# Nanobody mutations against a Coat F domain-containing protein

The starting design was a nanobody (VHH) modelled against a mainly helical site on a Coat F domain-containing protein from Bacillaceae. All structures and binding effects described here came from prediction, and none from measurement.

Target sequence: MLDVLQKIIDAACFSINLYQSLCGKMNDEKRKRQLQLFLEHGQKQYQSFQYLHFLINGTYYEHQPRPIVHDSTNDLIDTALFNEVRKTNWSYELFTNFTGTKKQIMKQALKHSLQCAAALLEMVEEVKLEQIRSAHETHG

Starting nanobody: QVQLVESGGGLVQAEGSLRLSCLVSGDTSTALELGWYRQAPGKQREFVARINFLDETAYADSVRGRFTISKDNSKKTLYLQMGSLQPEDTAVYYCRLIGLSTYWGQGTQVTVSS

Predicted structure:
């Protein structure tokens, strides 16, 4: 159980870094605002997961840094979506195995990851359609 | 990134009081815990007090009842109120923040004369 929680913390740190980068690159104000909300939720999730780690183990987890290697906004959005899906799976695993306060923490994490993943999926489709239209216009 | 700058150290008589400040700059949205540590000459750095993001506190036995940790989120400042100071409290006091990474300040000297 602790190893899965550590994986979730690593993924939460990576999500925070991804959303920070996306907020800096995104020009569309609606998408930028949405990404800022994901960032804010992710920061609170990170605190909750580390608090849970502290309650179980008596220490905070020293997470492994994961560099962002993608340059394009589209690749970053795809990466963020994949990462939220992984967090959802791990959060569900812990949710089914925990009780009481720990279960409620994981339930909230699961809900937030599902919301983020759903919104990112829509963003992926919208950005792909814009790319197709833009490419057609430059070749026209 | 996060930067920590301690202030408020100095020379004080035994049984006196002193308040240390730690100004926190940068992004603290992921902050888990702030704390005070101290290092006396020839000794290892030791825990003094901590406060987490839920405002839960803990103190070293040697300072319990004499020291009070607090924070002011609007001023982004961590405090250590030190009362009933003794020569044994002489040390360099360091501020620490645990968030996505761990950060330390440069330290502030506290000297308690008898």
């Amino acid at each position: 159980m602790l190893d899965v929680l550590q994986k979730i913390i690593d993924a939460a740190c990576f999500s925070i870094n991804l959303y920070q980068s996306l907020c800096g690159k995104m020009n569309d104000e609606k998408r930028k605002r949405q990404l800022q909300l994901f960032l804010e939720h992710g920061q609170k999730q990170y605190q909750s997961f580390q608090y849970l780690h502290f309650l179980i183990n008596g220490t905070y987890y020293e997470h492994q840094p994961r560099p962002i290697v993608h340059d394009s906004t589209n690749d970053l959005i795809d990466t963020a979506l994949f990462n939220e899906v992984r967090k959802t799976n791990w959060s569900y695993e812990l949710f089914t195995n925990f009780t009481g306060t720990k279960k409620q923490i994981m339930k909230q994490a699961l809900k937030h990851s599902l919301q983020c993943a759903a919104a990112l999926l829509e963003m992926v489709e919208e950005v792909k359609l814009e790319q197709i239209r833009s490419a057609h216009e430059t070749h026209g | 990134q996060v930067q920590l700058v301690e202030s408020g150290g100095g020379l004080v008589q035994a049984e006196g009081s002193l308040r240390l400040s730690c100004l926190v700059s940068g992004d603290t949205s992921t902050a888990l815990e702030l704390g005070w540590y101290r290092q006396a000459p020839g000794k290892q750095r030791e825990f003094v007090a901590r406060i987490n993001f839920l405002d839960e506190t803990a103190y070293a036995d040697s300072v319990r009842g004499r020291f009070t940790i607090s924070k002011d989120n609007s001023k982004k400042t961590l405090y250590l109120q030190m009362g009933s100071l003794q020569p044994e409290d002489t040390a360099v006091y360091y501020c620490r923040l645990i968030g996505l990474s761990t950060y330390w300040g440069q330290g502030t000297q506290v000297t308690v004369s008898s």

Numbering is sequential along each chain, not by an antibody scheme. The binder's CDR1 lay against target Gln43, Tyr46, Gln47 and Gln50 on a helix, and Tyr60 in a loop. CDR2 met target Gln47 and Tyr51, while CDR3 reached Cys13, Ile16, Tyr46, Tyr60 and His63. Each step was made on, and compared with, the current lead, initially this design.

## Leucine in place of Phe53

Binder Phe53, in CDR2, packed against target Gln47 and Tyr51. With leucine there, the design ranked far worse. The nanobody adopted a different pose, with Leu53 against target Tyr92 and Leu114. Hydrophobicity alone was apparently insufficient, and the original site may depend on a broad, flat ring.

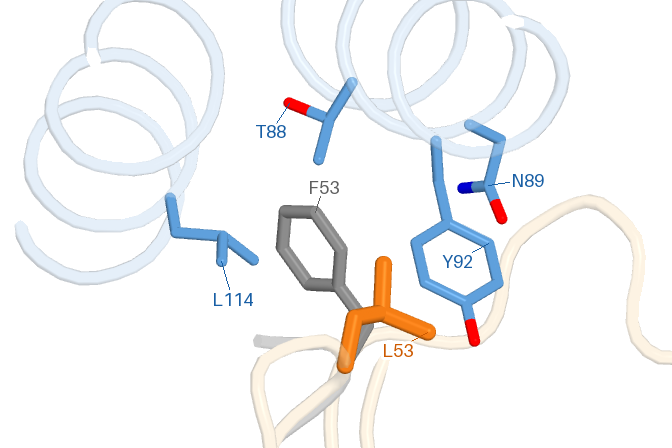
Leucine (orange) in place of Phe53 (gray, from the old binder laid onto the new pose), with target Thr88, Asn89, Tyr92 and Leu114 in blue. Here and below, any dashes link polar atoms that lie close in one sampled model; the text counts only contacts that most of the models share.

## Glutamine in place of Glu56

The binder's CDR2 residue Glu56 hydrogen-bonded to target Tyr51. Its neutral counterpart was predicted to be tolerated, without gain, and was not kept. Gln56 only grazed the tyrosine, suggesting that the bond contributed little.

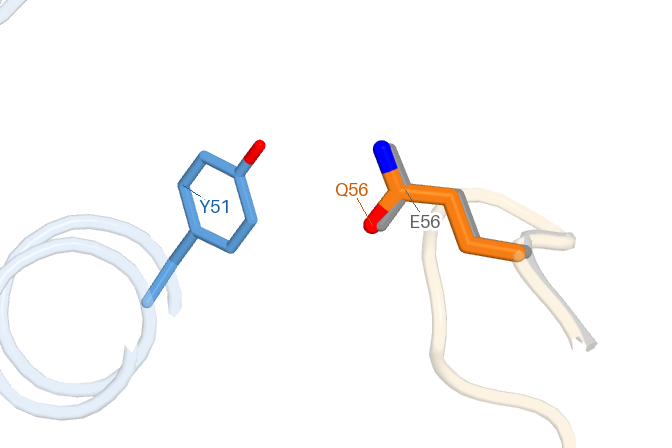
Glutamine in place of Glu56, with target Tyr51.

## Glycine in place of Thr30

This mutation removed a binder CDR1 side chain that rested on target Gln43 and Tyr46. The ranking hardly moved, and threonine stayed. Gly30 lightly touched target Gln43, Tyr46 and Gln47, while binder Ser29 gained a hydrogen bond to Gln43 that may have offset the lost packing.

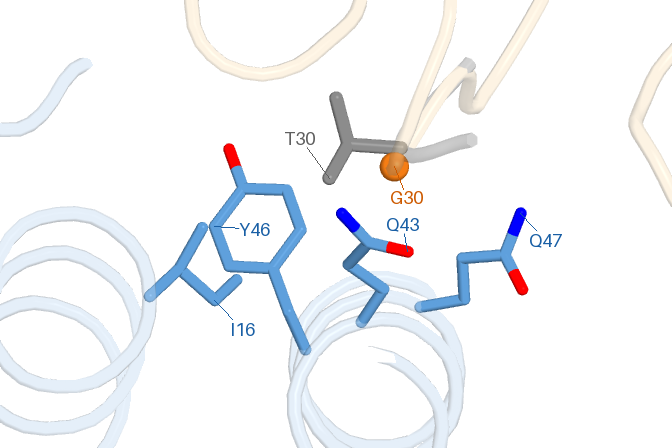
Glycine in place of Thr30, with target Ile16, Gln43, Tyr46 and Gln47.

## Asparagine in place of Asp27, tyrosine in place of Leu32

In the binder's CDR1, Asp27 brushed target Gln20 and Gln43, and Leu32 nestled among target Tyr46, Gln47, Gln50 and Tyr60. The pair underperformed badly in silico. No reliable pose emerged. A tyrosine could have crowded the leucine's enclosed site, but neither mutation was tested alone.

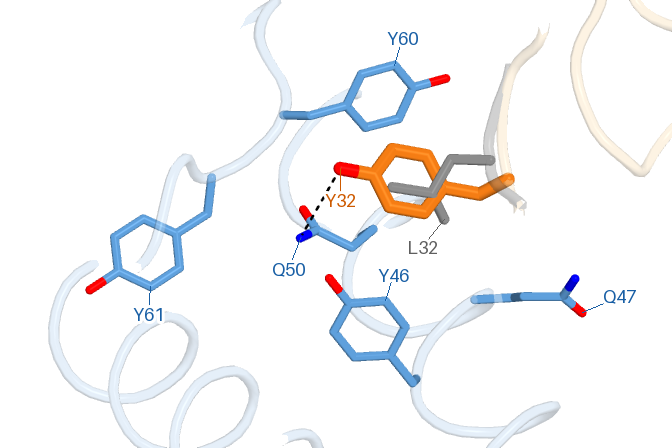
Tyrosine in place of Leu32, with target Tyr46, Gln47, Gln50, Tyr60 and Tyr61.

## Isoleucine in place of both Ser29 and Gly99

Binder Ser29 lay against target Gln43, and the backbone of Gly99, in CDR3, hydrogen-bonded to target Tyr46. Together the mutations were predicted to be severely damaging. The nanobody could not be placed with confidence. Isoleucine branches close to the backbone and might have strained either loop, though the responsible position remained unknown.

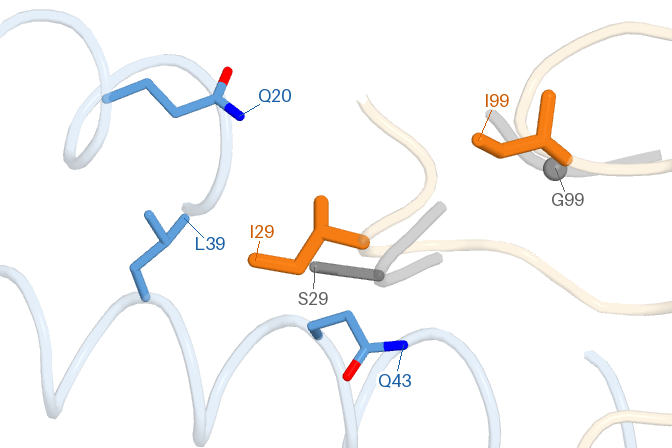
Isoleucine in place of Ser29 and Gly99, with target Gln20, Leu39 and Gln43.

## Aspartate in place of Ala58

Binder Ala58, in CDR2, had no stable contact with the target. The aspartate variant ranked about level with the current lead and was set aside. Asp58 also stayed clear of the target, so its charge probably had little to act on.

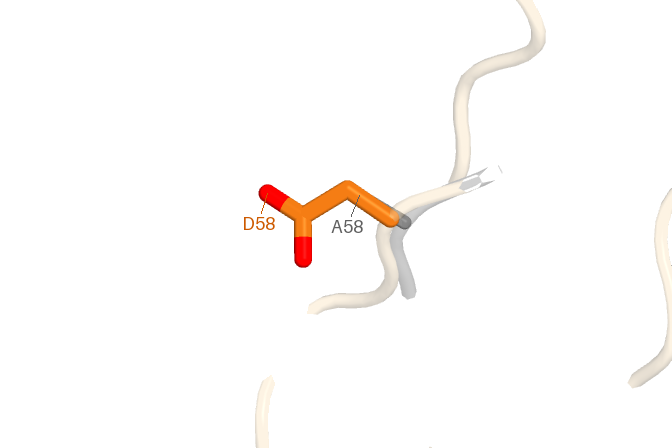
Aspartate in place of Ala58, with no target residue close enough to draw.

## Serine in place of both Phe53 and Leu100

Binder Phe53 covered target Gln47 and Tyr51, while Leu100, in CDR3, packed on target Cys13, Ile16 and Tyr46 and bonded to His63 through its backbone. The double mutant ranked much worse.

Ser53 retained only Gln47, and Ser100 skimmed target Tyr46, His63 and Pro65. Binder Asp27 and Ser29 gained hydrogen bonds to target Gln20, but Thr30 lost its packing on Gln43, and Glu56 and Gly99 lost their bonds to Tyr51 and Tyr46. Shrinking two large hydrophobic side chains at once probably loosened the wider interface.

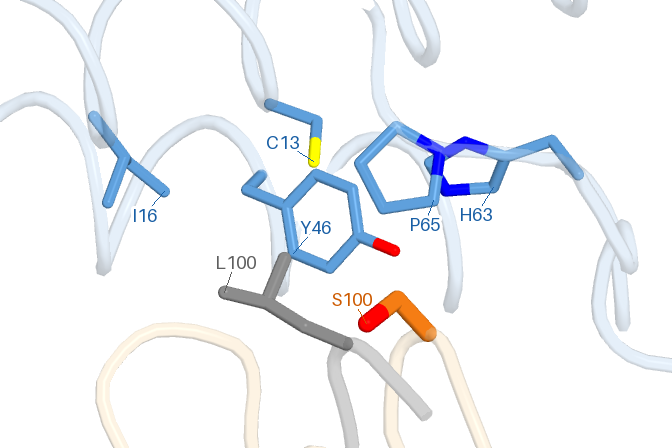
Serine in place of Leu100, with target Cys13, Ile16, Tyr46, His63 and Pro65.

## Leucine in place of Glu33

The binder's CDR1 residue Glu33 leaned on target Tyr60. Leucine here was predicted to be highly damaging. No dependable pose was found, leaving no contacts to explain the loss. One possibility was that the tyrosine's hydroxyl needed a polar neighbour.

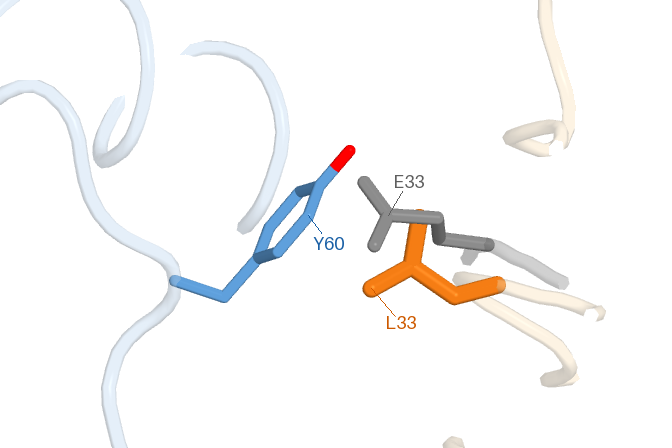
Leucine in place of Glu33, with target Tyr60.

## Tyrosine in place of Asn52

Binder Asn52, in CDR2, made only glancing contact with target Tyr51 and Tyr60. The tyrosine variant underperformed by a wide margin in silico. This was despite new packing of Tyr52 on target Phe54 and a new backbone hydrogen bond from binder Ser29 to target Gln47. Those gains did not explain the result, although a larger residue may have disturbed the loop beside binder Phe53.

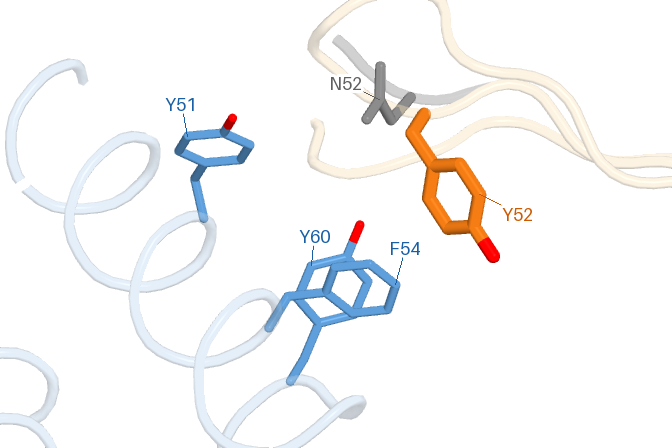
Tyrosine in place of Asn52, with target Tyr51, Phe54 and Tyr60.

## Isoleucine in place of Arg50

Arg50, at the base of the binder's CDR2, just reached target Phe54. Isoleucine left the ranking essentially unchanged and was not adopted. It made no lasting target contact, so the arginine's light touch seemed dispensable.

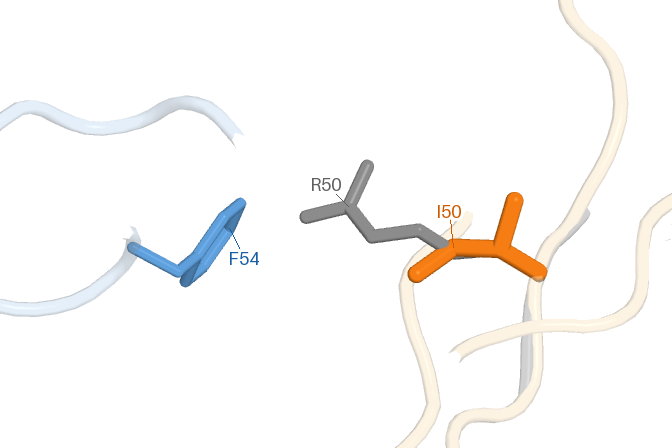
Isoleucine in place of Arg50, with target Phe54.

## Glutamine in place of Asp27

This step changed only binder Asp27, which brushed target Gln20 and Gln43. The variant outperformed the starting design in silico and became the current lead. Gln27 touched the same residues just as lightly, so the contacts did not account for the gain. A longer, uncharged amide may have suited this neutral, polar edge of the site.

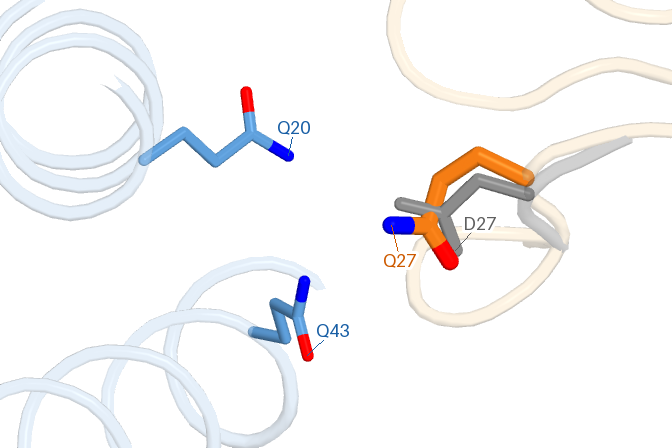
Glutamine in place of Asp27, with target Gln20 and Gln43.

## Threonine in place of Ile98

Binder Ile98, in CDR3, packed against target Tyr60. With threonine, the design ranked worse than the Gln27 lead. Thr98 scarcely reached the ring. It kept isoleucine's branching but was shorter and more polar, which pointed to lost hydrophobic packing as the cause.

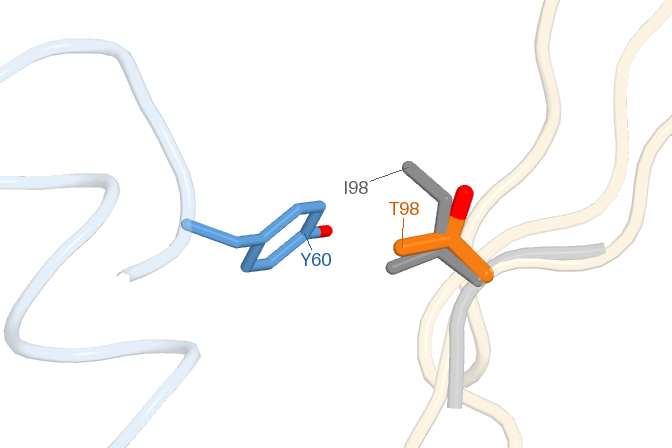
Threonine in place of Ile98, with target Tyr60.

## Threonine in place of Phe53

Threonine replaced the binder ring that lay against target Gln47 and Tyr51. The mutation was predicted to be very damaging. Thr53 grazed Gln47 and lost Tyr51 altogether. As with leucine and serine, a smaller, non-aromatic side chain appeared unable to span the two residues.

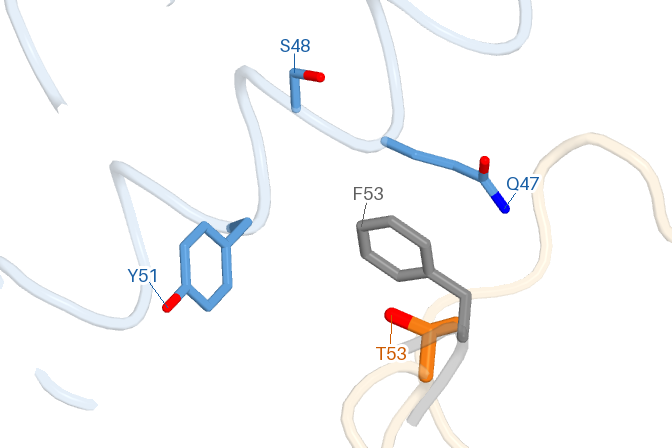
Threonine in place of Phe53, with target Gln47, Ser48 and Tyr51.

## Methionine in place of Gly99

Binder Gly99 engaged target Tyr46 through a backbone hydrogen bond. Methionine was predicted to be neutral and was not carried forward. Met99 kept that bond and added no packing. Glycine was therefore not essential, and the earlier double-isoleucine result more likely reflected branching here or the mutation at position 29.

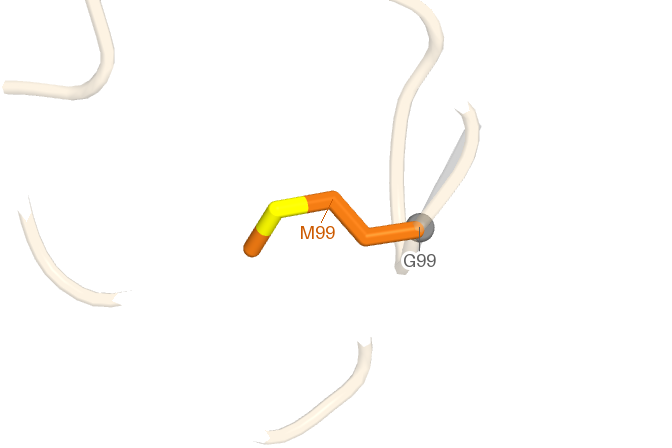
Methionine in place of Gly99, with no target residue near enough to draw.

## Glutamate in place of Asn52, tyrosine in place of Leu100

Binder Asn52 lightly touched target Tyr51 and Tyr60, and Leu100 sat against target Cys13, Ile16 and Tyr46, with its backbone bonded to His63. This combination ranked far below the current lead. It yielded no trustworthy pose. Position 52 may again have resisted enlargement, or a rigid ring may have fitted poorly at 100, but the effects could not be separated.

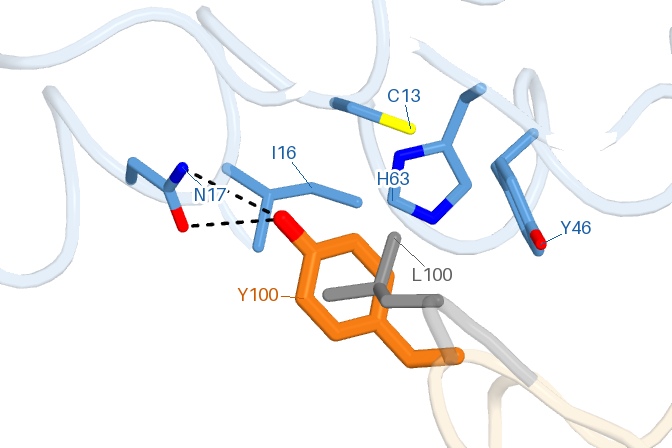
Tyrosine in place of Leu100, with target Cys13, Ile16, Asn17, Tyr46 and His63.

## Lysine in place of Leu54, arginine in place of Leu100

Binder Leu54, in CDR2, rested on target Tyr51, while Leu100 packed on target Cys13, Ile16 and Tyr46 and held the backbone bond to His63. The pair was predicted to be advantageous, and this design, still carrying Gln27, became the current lead.

Lys54 continued to pack on Tyr51. Arg100 preserved the leucine's contacts and added hydrogen bonds to target Asn17 and the backbone of Cys13. Both new side chains have hydrocarbon stems that can stand in for leucine, and arginine's tip can donate hydrogen bonds beyond the hydrophobic patch. Those bonds offered a plausible explanation, but neither mutation could be credited individually.

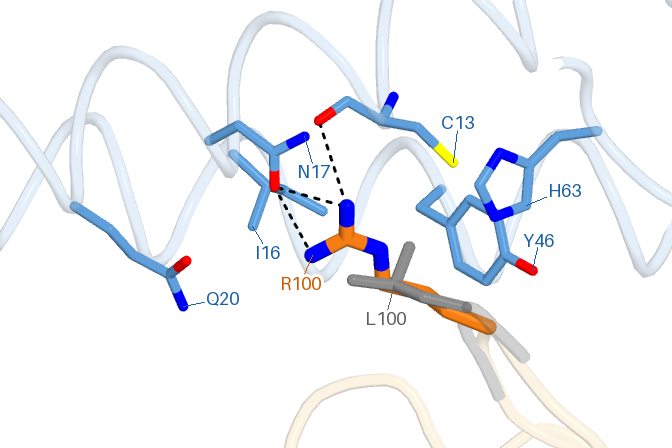
Arginine in place of Leu100, with target Cys13, Ile16, Asn17, Gln20, Tyr46 and His63.

## Glutamine in place of Phe53, isoleucine in place of Arg100

Binder Phe53 packed on target Gln47 and Tyr51. Arg100 lay along target Cys13, Ile16 and Tyr46, with hydrogen bonds to Cys13, Asn17 and His63. Replacing both gave a design that underperformed heavily in silico.

Gln53 made only faint contact with Gln47. Ile100 packed on Cys13, Tyr46 and His63, but lost Ile16 and the hydrogen bonds. Given the single mutations at position 53, losing the ring could have been enough, so the arginine's contribution remained unresolved.

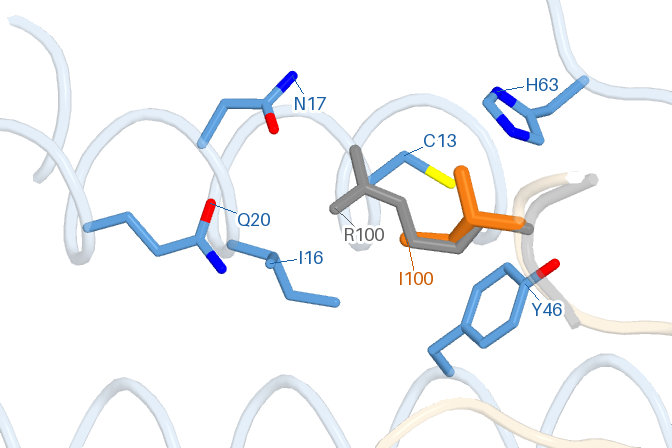
Isoleucine in place of Arg100, with target Cys13, Ile16, Asn17, Gln20, Tyr46 and His63.

## The final design

The best design carried glutamine in place of Asp27, lysine in place of Leu54 and arginine in place of Leu100. It ranked better than the start, and its interface was predicted with confidence. Relative to the start, the model also showed hydrogen bonds from binder Glu33 to target Tyr60 and from the Ser29 backbone to target Gln47.

Final nanobody: QVQLVESGGGLVQAEGSLRLSCLVSGQTSTALELGWYRQAPGKQREFVARINFKDETAYADSVRGRFTISKDNSKKTLYLQMGSLQPEDTAVYYCRLIGRSTYWGQGTQVTVSS

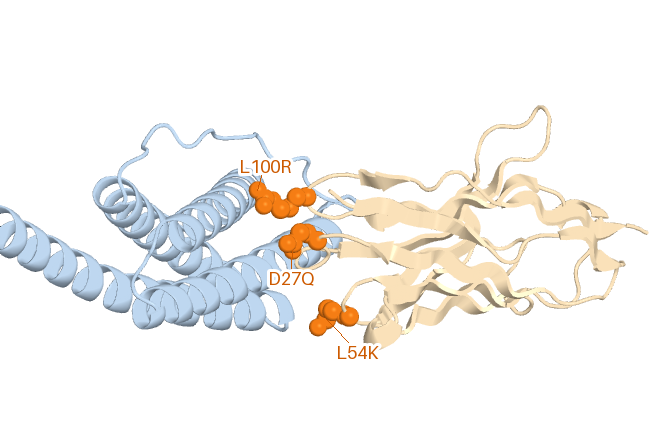
The whole final complex, with the target in pale blue, the binder in pale orange and the side chains that differ from the start as orange spheres.

## What the target wants from a binder

The predictions favored phenylalanine at binder position 53, against target Gln47 and Tyr51. Around target Tyr60, they favored hydrophobic Ile98 and polar Glu33. Binder Leu32 sat among target Tyr46, Gln47, Gln50 and Tyr60, although it was never varied alone. Backbone hydrogen bonds from binder positions 31, 99 and 100 engaged target Gln47, Tyr46 and His63, respectively.

At binder position 100, the preferred design had a long side chain that both packed on target Cys13, Ile16 and Tyr46 and hydrogen-bonded to Cys13 and Asn17. This arginine was favored together with Lys54 against target Tyr51. At the rim, glutamine was preferred to aspartate at binder position 27, while positions 30, 50, 56, 58 and 99 each accepted a substitution without benefit.

The predictions argued against smaller, non-aromatic residues at binder position 53, leucine at 33, threonine at 98 and enlargement of Asn52, even where that added contact with the target.